Mutating a minibinder against S-adenosylmethionine decarboxylase

The surface this binder covers on S-adenosylmethionine decarboxylase proenzyme, from a Bdellovibrionales bacterium, is mostly helical, with a strand and loops at its edges. It mixes nonpolar side chains with glutamates and arginines. The 67-residue minibinder meets it with two helices and the loop between them. All structures and changes in binding described here are computed, and none is measured.

Target sequence: MNLDPDMSPESEEFEHLLGLHTIVEYIGAEREVIAHASALEPILLEAVRVCGATYIDHRVNQFVPYGASGVVLIAESHISFHSWPEHCYMAMDLFTCNLSMDASGAVQYVADRIGAERFESRVLKRGF

Starting binder: GKKEELEYYYKEPIKAYKGGIELVKEQLNDPEFKGDKKAQRRSKKLLRAFQADLKDYQRLLKELQAQ

Predicted starting complex, target first:
Amino acid sequence: MNLDPDMSPESEEFEHLLGLHTIVEYIGAEREVIAHASALEPILLEAVRVCGATYIDHRVNQFVPYGASGVVLIAESHISFHSWPEHCYMAMDLFTCNLSMDASGAVQYVADRIGAERFESRVLKRGF
Amino acid sequence: GKKEELEYYYKEPIKAYKGGIELVKEQLNDPEFKGDKKAQRRSKKLLRAFQADLKDYQRLLKELQAQ
């Protein structure tokens, strides 16, 4: 269910805007890529470089029989993902405290590398 | 110290790219993969990207170690 982007602007106005959280649905992805943590790991590390973030560390987990999840820690916060090869689908999110960072290039890069037919993304403002 | 911490920031991605390269090479050699030309083109493109990034990280690590 999509949230109405015109929902009260004042309810989304923050005295302290602290982060931008990009939420992505990758649809129609290549099963042979998103099934394996060992393929997704380098793809997500390159996404860090594409968006200009600073790599710190990462951890990935390979599911049985297929599928993976993981987190890449960056100085600006994180990228995380979870793939469902049986649905040709991967969820990804990118949180940054650098309000000038443009995640759109990294989102597109990942789509291209996993062979997604399309993606849907939205950006959430974080703060209080 | 700090030099060892910086080496970690390069060595971990190097391991990841090597793992990804090995996976893609195995897929490209799989006879079942041969009949899907679209998947083969995508995997070859992915392999080239991983190899380029690996070279880049290896160069950076070498430069750090030479200091």

The binder's first helix runs from target Y55 and D57 across L45 and P42 to E32. Its second helix faces target E30, I43, E46, R49 and R113. Each candidate is made from the best design so far, initially the starting binder, and mutations always refer to binder residues.

The first candidate is Y9→F + E12→G + F50→M. Binder Y9 and E12 lie against target Y55, Y9 also reaches I56, and F50 covers target P42 and I43. Relative to the starting design, this is predicted to be a much poorer binder, with no reliable placement on the target. Glycine may loosen the first helix and methionine may cover less than a ring, but the effects cannot be separated.

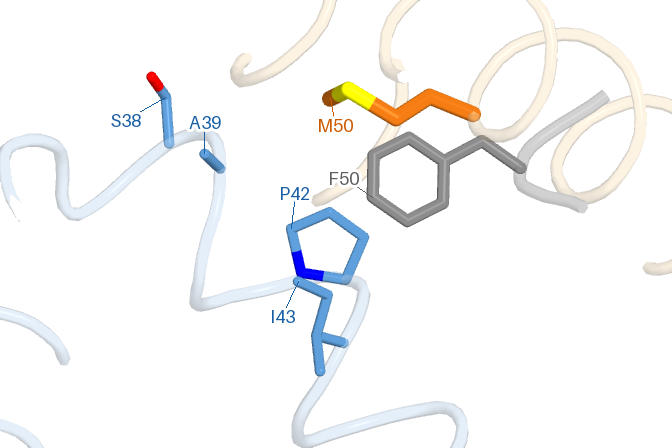
F50→M near target P42 and I43, with the old side chain gray, the new one orange and target residues blue. In every panel, a dashed line is a polar contact in that particular model; the text counts only contacts that most of the models share.

Next comes Y9→H + Y17→W + Q27→E, all in the first helix. Y9 touches target Y55 and I56, Y17 rests against target P42 and hydrogen-bonds to the E46 backbone, and Q27 bonds to the backbone of target E32. The variant is predicted to reduce affinity sharply, and its position is uncertain. Among several possible costs, glutamate brings a negative charge close to target E32.

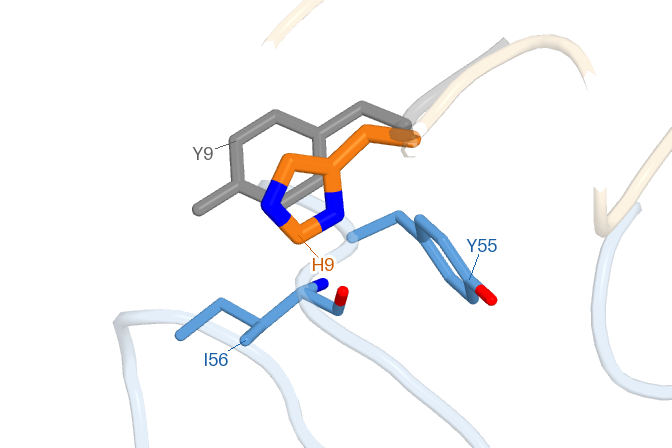
Y9→H, overlaid on the earlier pose, with target Y55 and I56.

In E12→Q + Y17→L + A39→F, the first two mutations replace residues touching target Y55 and P42, while A39, in the second helix, has no consistent partner. The predicted outcome is a steep decline, without a dependable complex. Leucine cannot make the tyrosine's hydrogen bond, though any of the mutations could contribute.

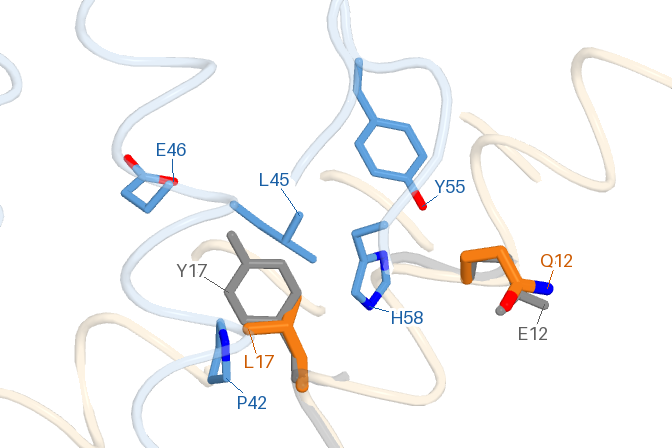
Y17→L and E12→Q, overlaid on the earlier pose, with target P42, E46 and Y55.

E12→W + K45→Q + Y57→D alters both helices. E12 meets target Y55, K45 sits near the like charge of target R113, and Y57 lies along target R49. The modelled grip is far looser than before, and no clear binding mode emerges. Any relief of repulsion may be outweighed by tryptophan's bulk or the loss of the ring beside R49.

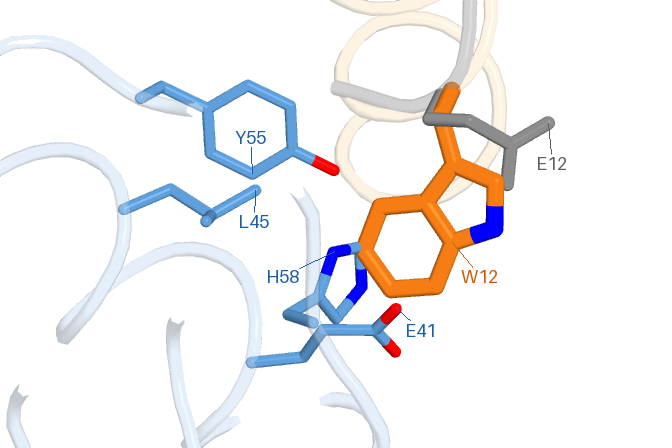
E12→W, overlaid on the earlier pose, with target L45, Y55 and H58.

Y9→H now appears alone, replacing the tyrosine beside target Y55 and I56. Here the mutation greatly lowers predicted binding and leaves the placement unresolved. It is therefore harmful without its earlier companions, perhaps because the smaller, more polar ring covers this patch less well.

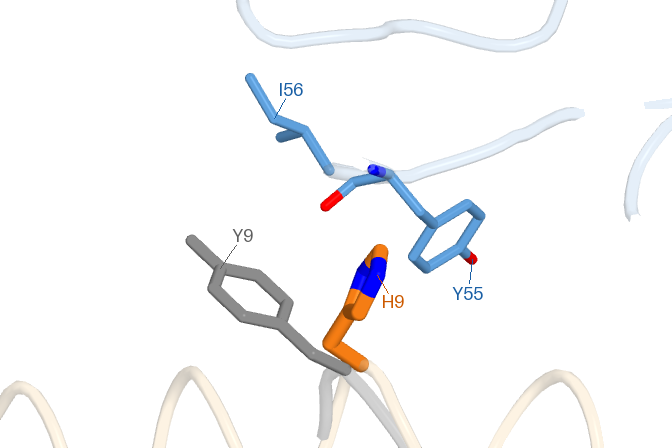
Y9→H by itself, overlaid on the earlier pose, with target Y55 and I56.

G20→S adds a small side chain where the first helix just grazes target S38 and P42. Compared with the best design so far, it makes a much poorer binder in the prediction, with no trustworthy pose. Glycine probably allows a close approach that even serine obstructs.

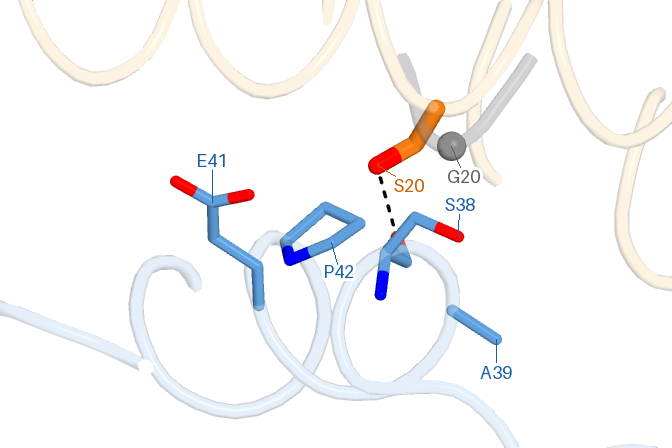
G20→S with target S38, A39, E41 and P42.

A49→Q lengthens a second-helix residue that only brushes target R113. The change is computed to be strongly affinity-reducing, and the binder finds no definite position. Crowding is possible, but so slight an original contact does little to explain the result.

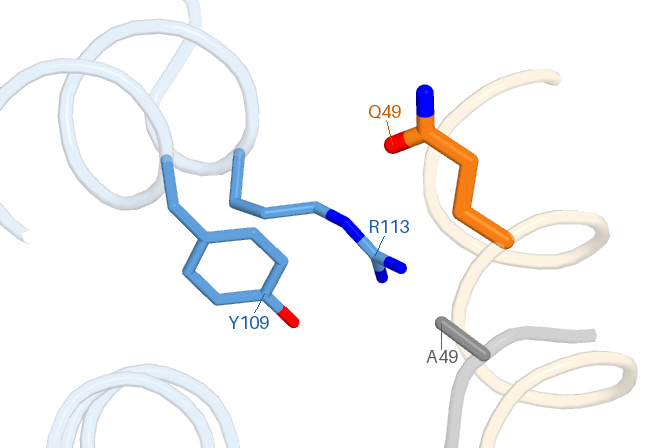
A49→Q with target Y109 and R113.

The next candidate, Y9→E + E12→G + K45→E, replaces two residues touching target Y55 and reverses the charge near target R113. A large decline is predicted, with no credible arrangement of the pair. Glutamate could attract R113, but stripping the ring and a neighboring side chain from the Y55 patch may cost more.

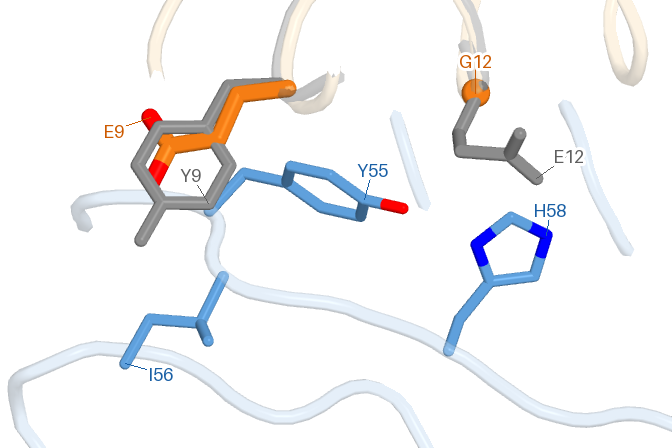
Y9→E and E12→G, overlaid on the earlier pose, with target Y55, I56 and H58.

A39→R + R42→F + Y57→Q lies wholly in the second helix. A39 has no regular contact, R42 forms a salt bridge with target E30, and Y57 flanks target R49. The expected grip is much looser, and the docking is uncertain. The new arginine may be unable to make up for the lost salt bridge and tyrosine ring.

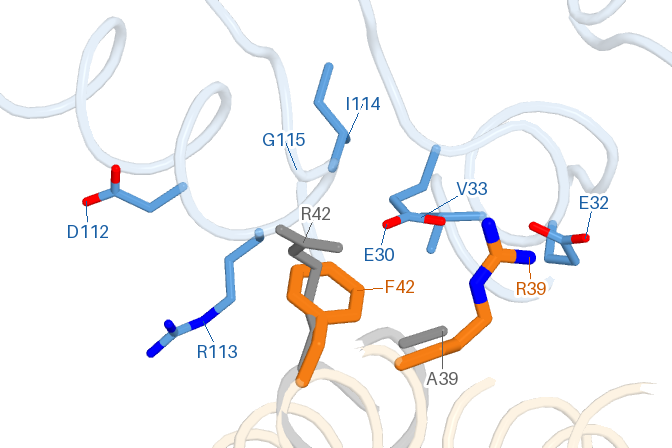
R42→F and A39→R, overlaid on the earlier pose, with target E30, E32 and R113.

In A16→N + L46→D + D53→R, A16 sits against target E41, L46 touches target I43 and R113, and D53 lies near the like charge of target E46. Together these lower predicted binding severely and give no settled pose. Arginine should suit E46, but putting aspartate against nonpolar I43, or asparagine in alanine's small space, could cancel the benefit.

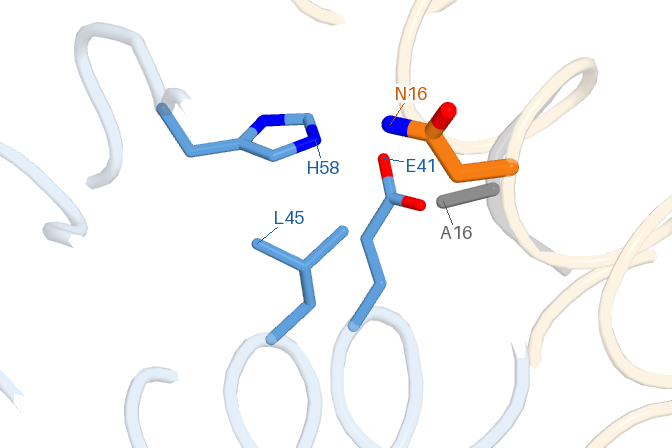
A16→N, overlaid on the earlier pose, with target E41, L45 and H58.

A39→F is tested alone, at the second-helix position that lacks a lasting target contact. The mutation is predicted to make a better binder. F39 now reaches target E32, and its ring probably covers the nonpolar stem of that glutamate, which alanine is too short to meet. Its benefit was hidden in the earlier combination. This becomes the best design so far, and F39 is carried forward.

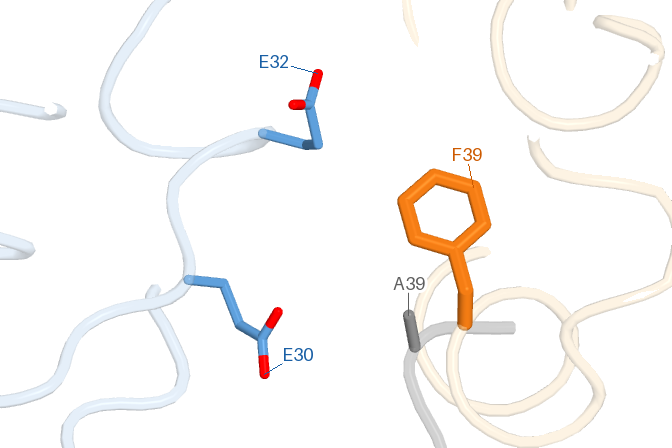
A39→F with target E30 and E32.

On that background, E12→Q removes a charge beside target Y55 while keeping the side chain's size. The variant is predicted to reduce affinity greatly, with no convincing placement. The contacts do not explain so large a response to so mild a change.

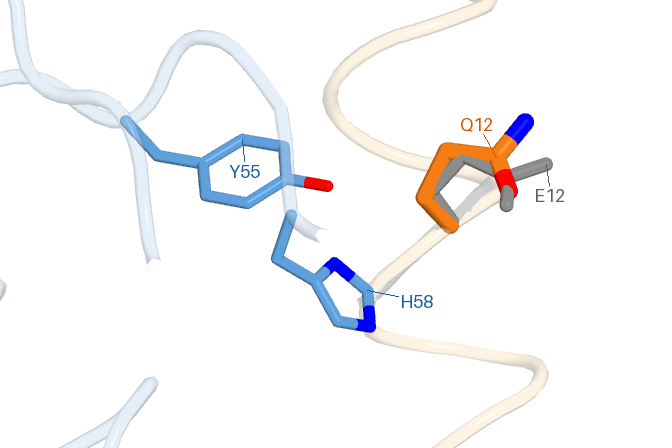
E12→Q, overlaid on the earlier pose, with target Y55 and H58.

F33→D + F39→L + K45→A replaces the rings touching target E32, one from the loop and one from the second helix, and trims the lysine near target R113. The computed outcome is a steep decline, with the complex poorly defined. Losing both rings while placing an acid next to E32 is a plausible cause.

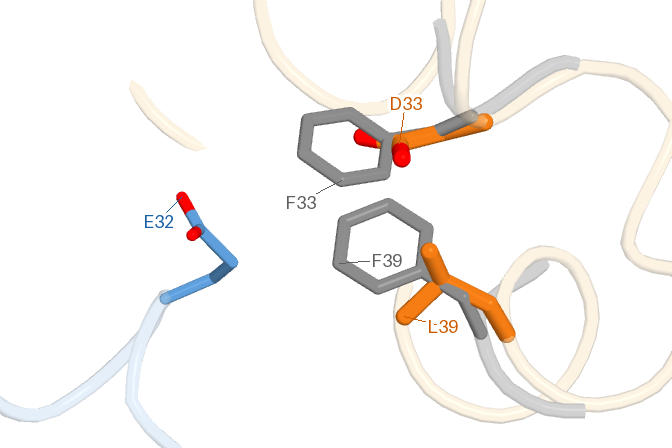
F39→L and F33→D, overlaid on the earlier pose, with target E32.

Next is E12→Q + F33→Y + D56→E. E12 touches target Y55, F33 lies against target E32, and D56, in the second helix, makes a salt bridge with target R49. The predicted grip is far tighter than before. Q12 still meets Y55, Y33 keeps the ring contact and adds a hydrogen bond to E32, and E56 has no regular partner.

Other contacts move too. Binder Y8 comes against target Y55, A16 reaches target P42, and Y57 gains a hydrogen bond to target E46. Meanwhile Y8's nonpolar contact with target D57, Y9's with I56 and P13's with Y55 disappear. The new hydroxyl is an appealing explanation, but no variant isolates it, and E12→Q without these companions was harmful. All three mutations are carried forward in the new best design so far.

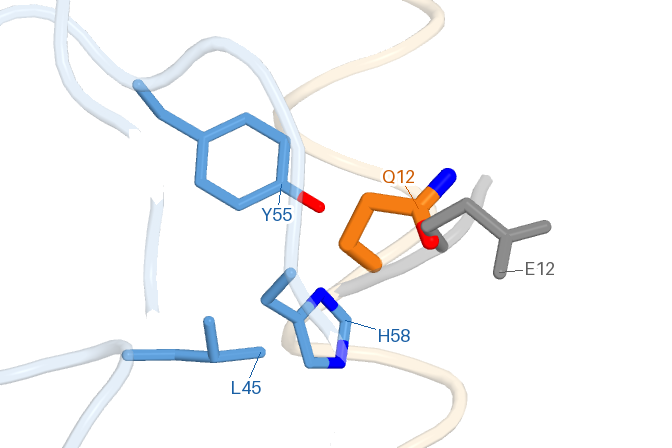
E12→Q with target L45, Y55 and H58.

A16→I enlarges the first-helix alanine nestled against target E41 and P42. Here the mutation sharply lowers modelled binding, and no reliable pose remains. The space probably fits little more than a methyl group, which would also agree with the earlier candidate containing asparagine.

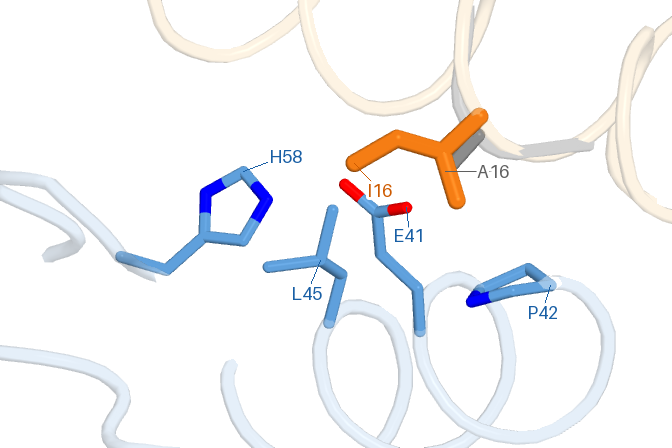
A16→I, overlaid on the earlier pose, with target E41, P42 and L45.

In G20→M + Y33→D + Y57→N, G20 skims target S38, Y33 touches and bonds to target E32, and Y57 bonds to target E46 while lying along R49. Against the best design so far, this is expected to be a much poorer binder, and its placement is unclear. Crowding at position 20, repulsion from E32 and the loss of both tyrosines could each matter.

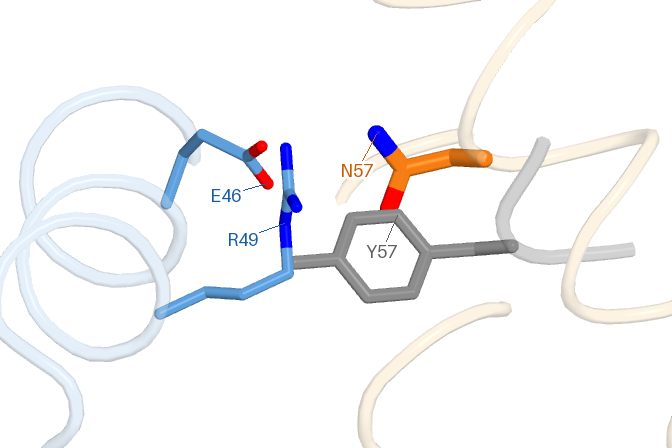
Y57→N with target E46 and R49.

Y33→V changes only the loop tyrosine that covers and hydrogen-bonds to target E32. It is predicted to be strongly affinity-reducing. Valine makes no consistent target contact, and the binder shifts position. This suggests that the tyrosine helps anchor the loop, although ring and hydroxyl are lost together, so their shares are unknown.

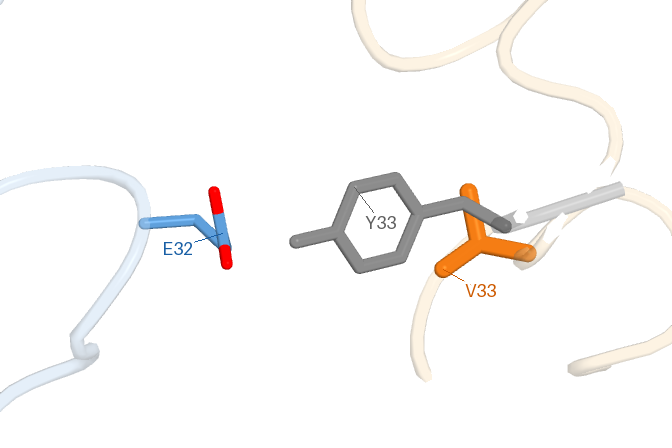
Y33→V with target E32.

Y9→Q replaces the first-helix ring beside target Y55 with a flexible amide. The predicted result is a large decline. Q9 touches both Y55 and I56, binder Y8 and P13 regain their old contacts, and Y17 bonds to target E46. However, Y8 leaves Y55, A16 leaves P42, and Y57 loses its bond to E46. Much of the earlier rearrangement is undone, suggesting that tyrosine helps seat the helix in a way glutamine cannot.

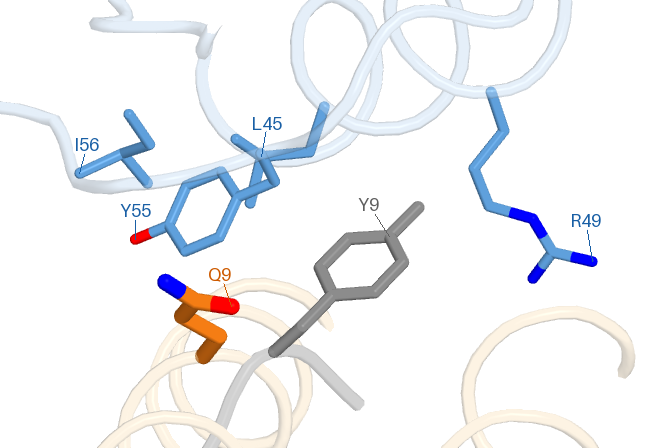
Y9→Q with target L45, R49, Y55 and I56.

Q12→M + L23→R + D53→Y changes residues that respectively touch target Y55, touch target H36 and A39, and lie near the negative charge of target E46. The computed grip is far looser, with no dependable pose. Arginine may fit leucine's compact site badly, but the cause is not isolated.

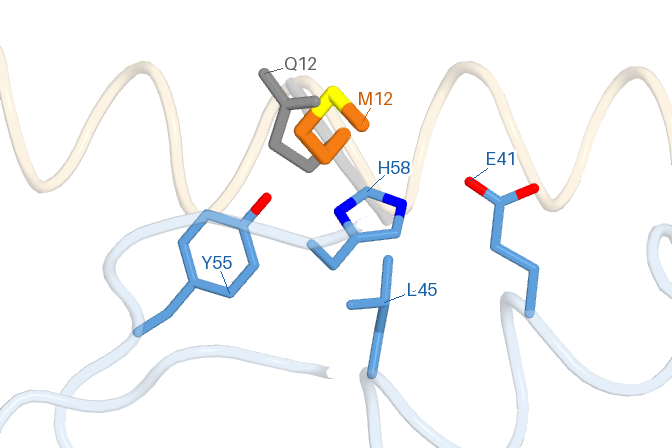
Q12→M, overlaid on the earlier pose, with target L45, Y55 and H58.

The best design overall carries E12→Q + F33→Y + A39→F + D56→E. It is predicted to bind far better than the starting design, with a confidently modelled interface.

Final binder: GKKEELEYYYKQPIKAYKGGIELVKEQLNDPEYKGDKKFQRRSKKLLRAFQADLKEYQRLLKELQAQ

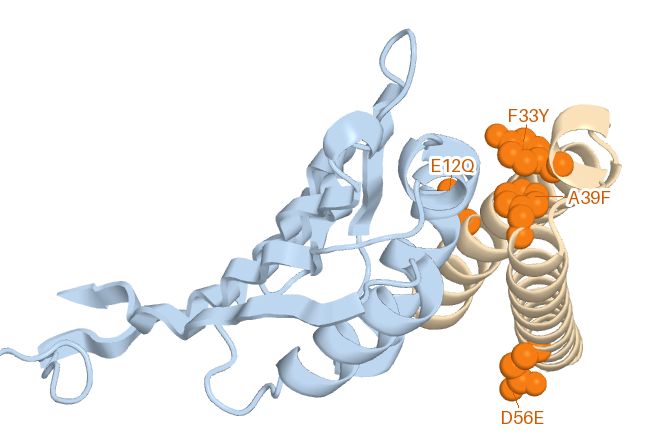
The final complex, with the target pale blue, the binder pale orange and side chains that differ from the start as orange spheres.

The predictions favor aromatic rings at both ends of this site. At one end, binder Y33 and F39 meet target E32, supported by Q27's backbone hydrogen bond and R42's salt bridge to target E30. At the other, Y8, Y9 and Q12 gather around target Y55, with Q12 favored only alongside Y33 and E56. Between them, the first helix appears to need small residues, A16 and G20, facing target S38 to P42. Binder P13, Y17, L23 and F50 supply nonpolar contacts, and Y57 bridges target E46 and R49, although these positions were never changed alone.

The predictions disfavor histidine or glutamine at position 9, valine at 33, and larger side chains at 16, 20 and 49. Acids facing target E32 and charge fixes at binder 45 or 53 appeared only in unfavorable combinations, so their individual effects remain open. The favored approach is to preserve the close fit in the middle and add contact at the edge, around target E32.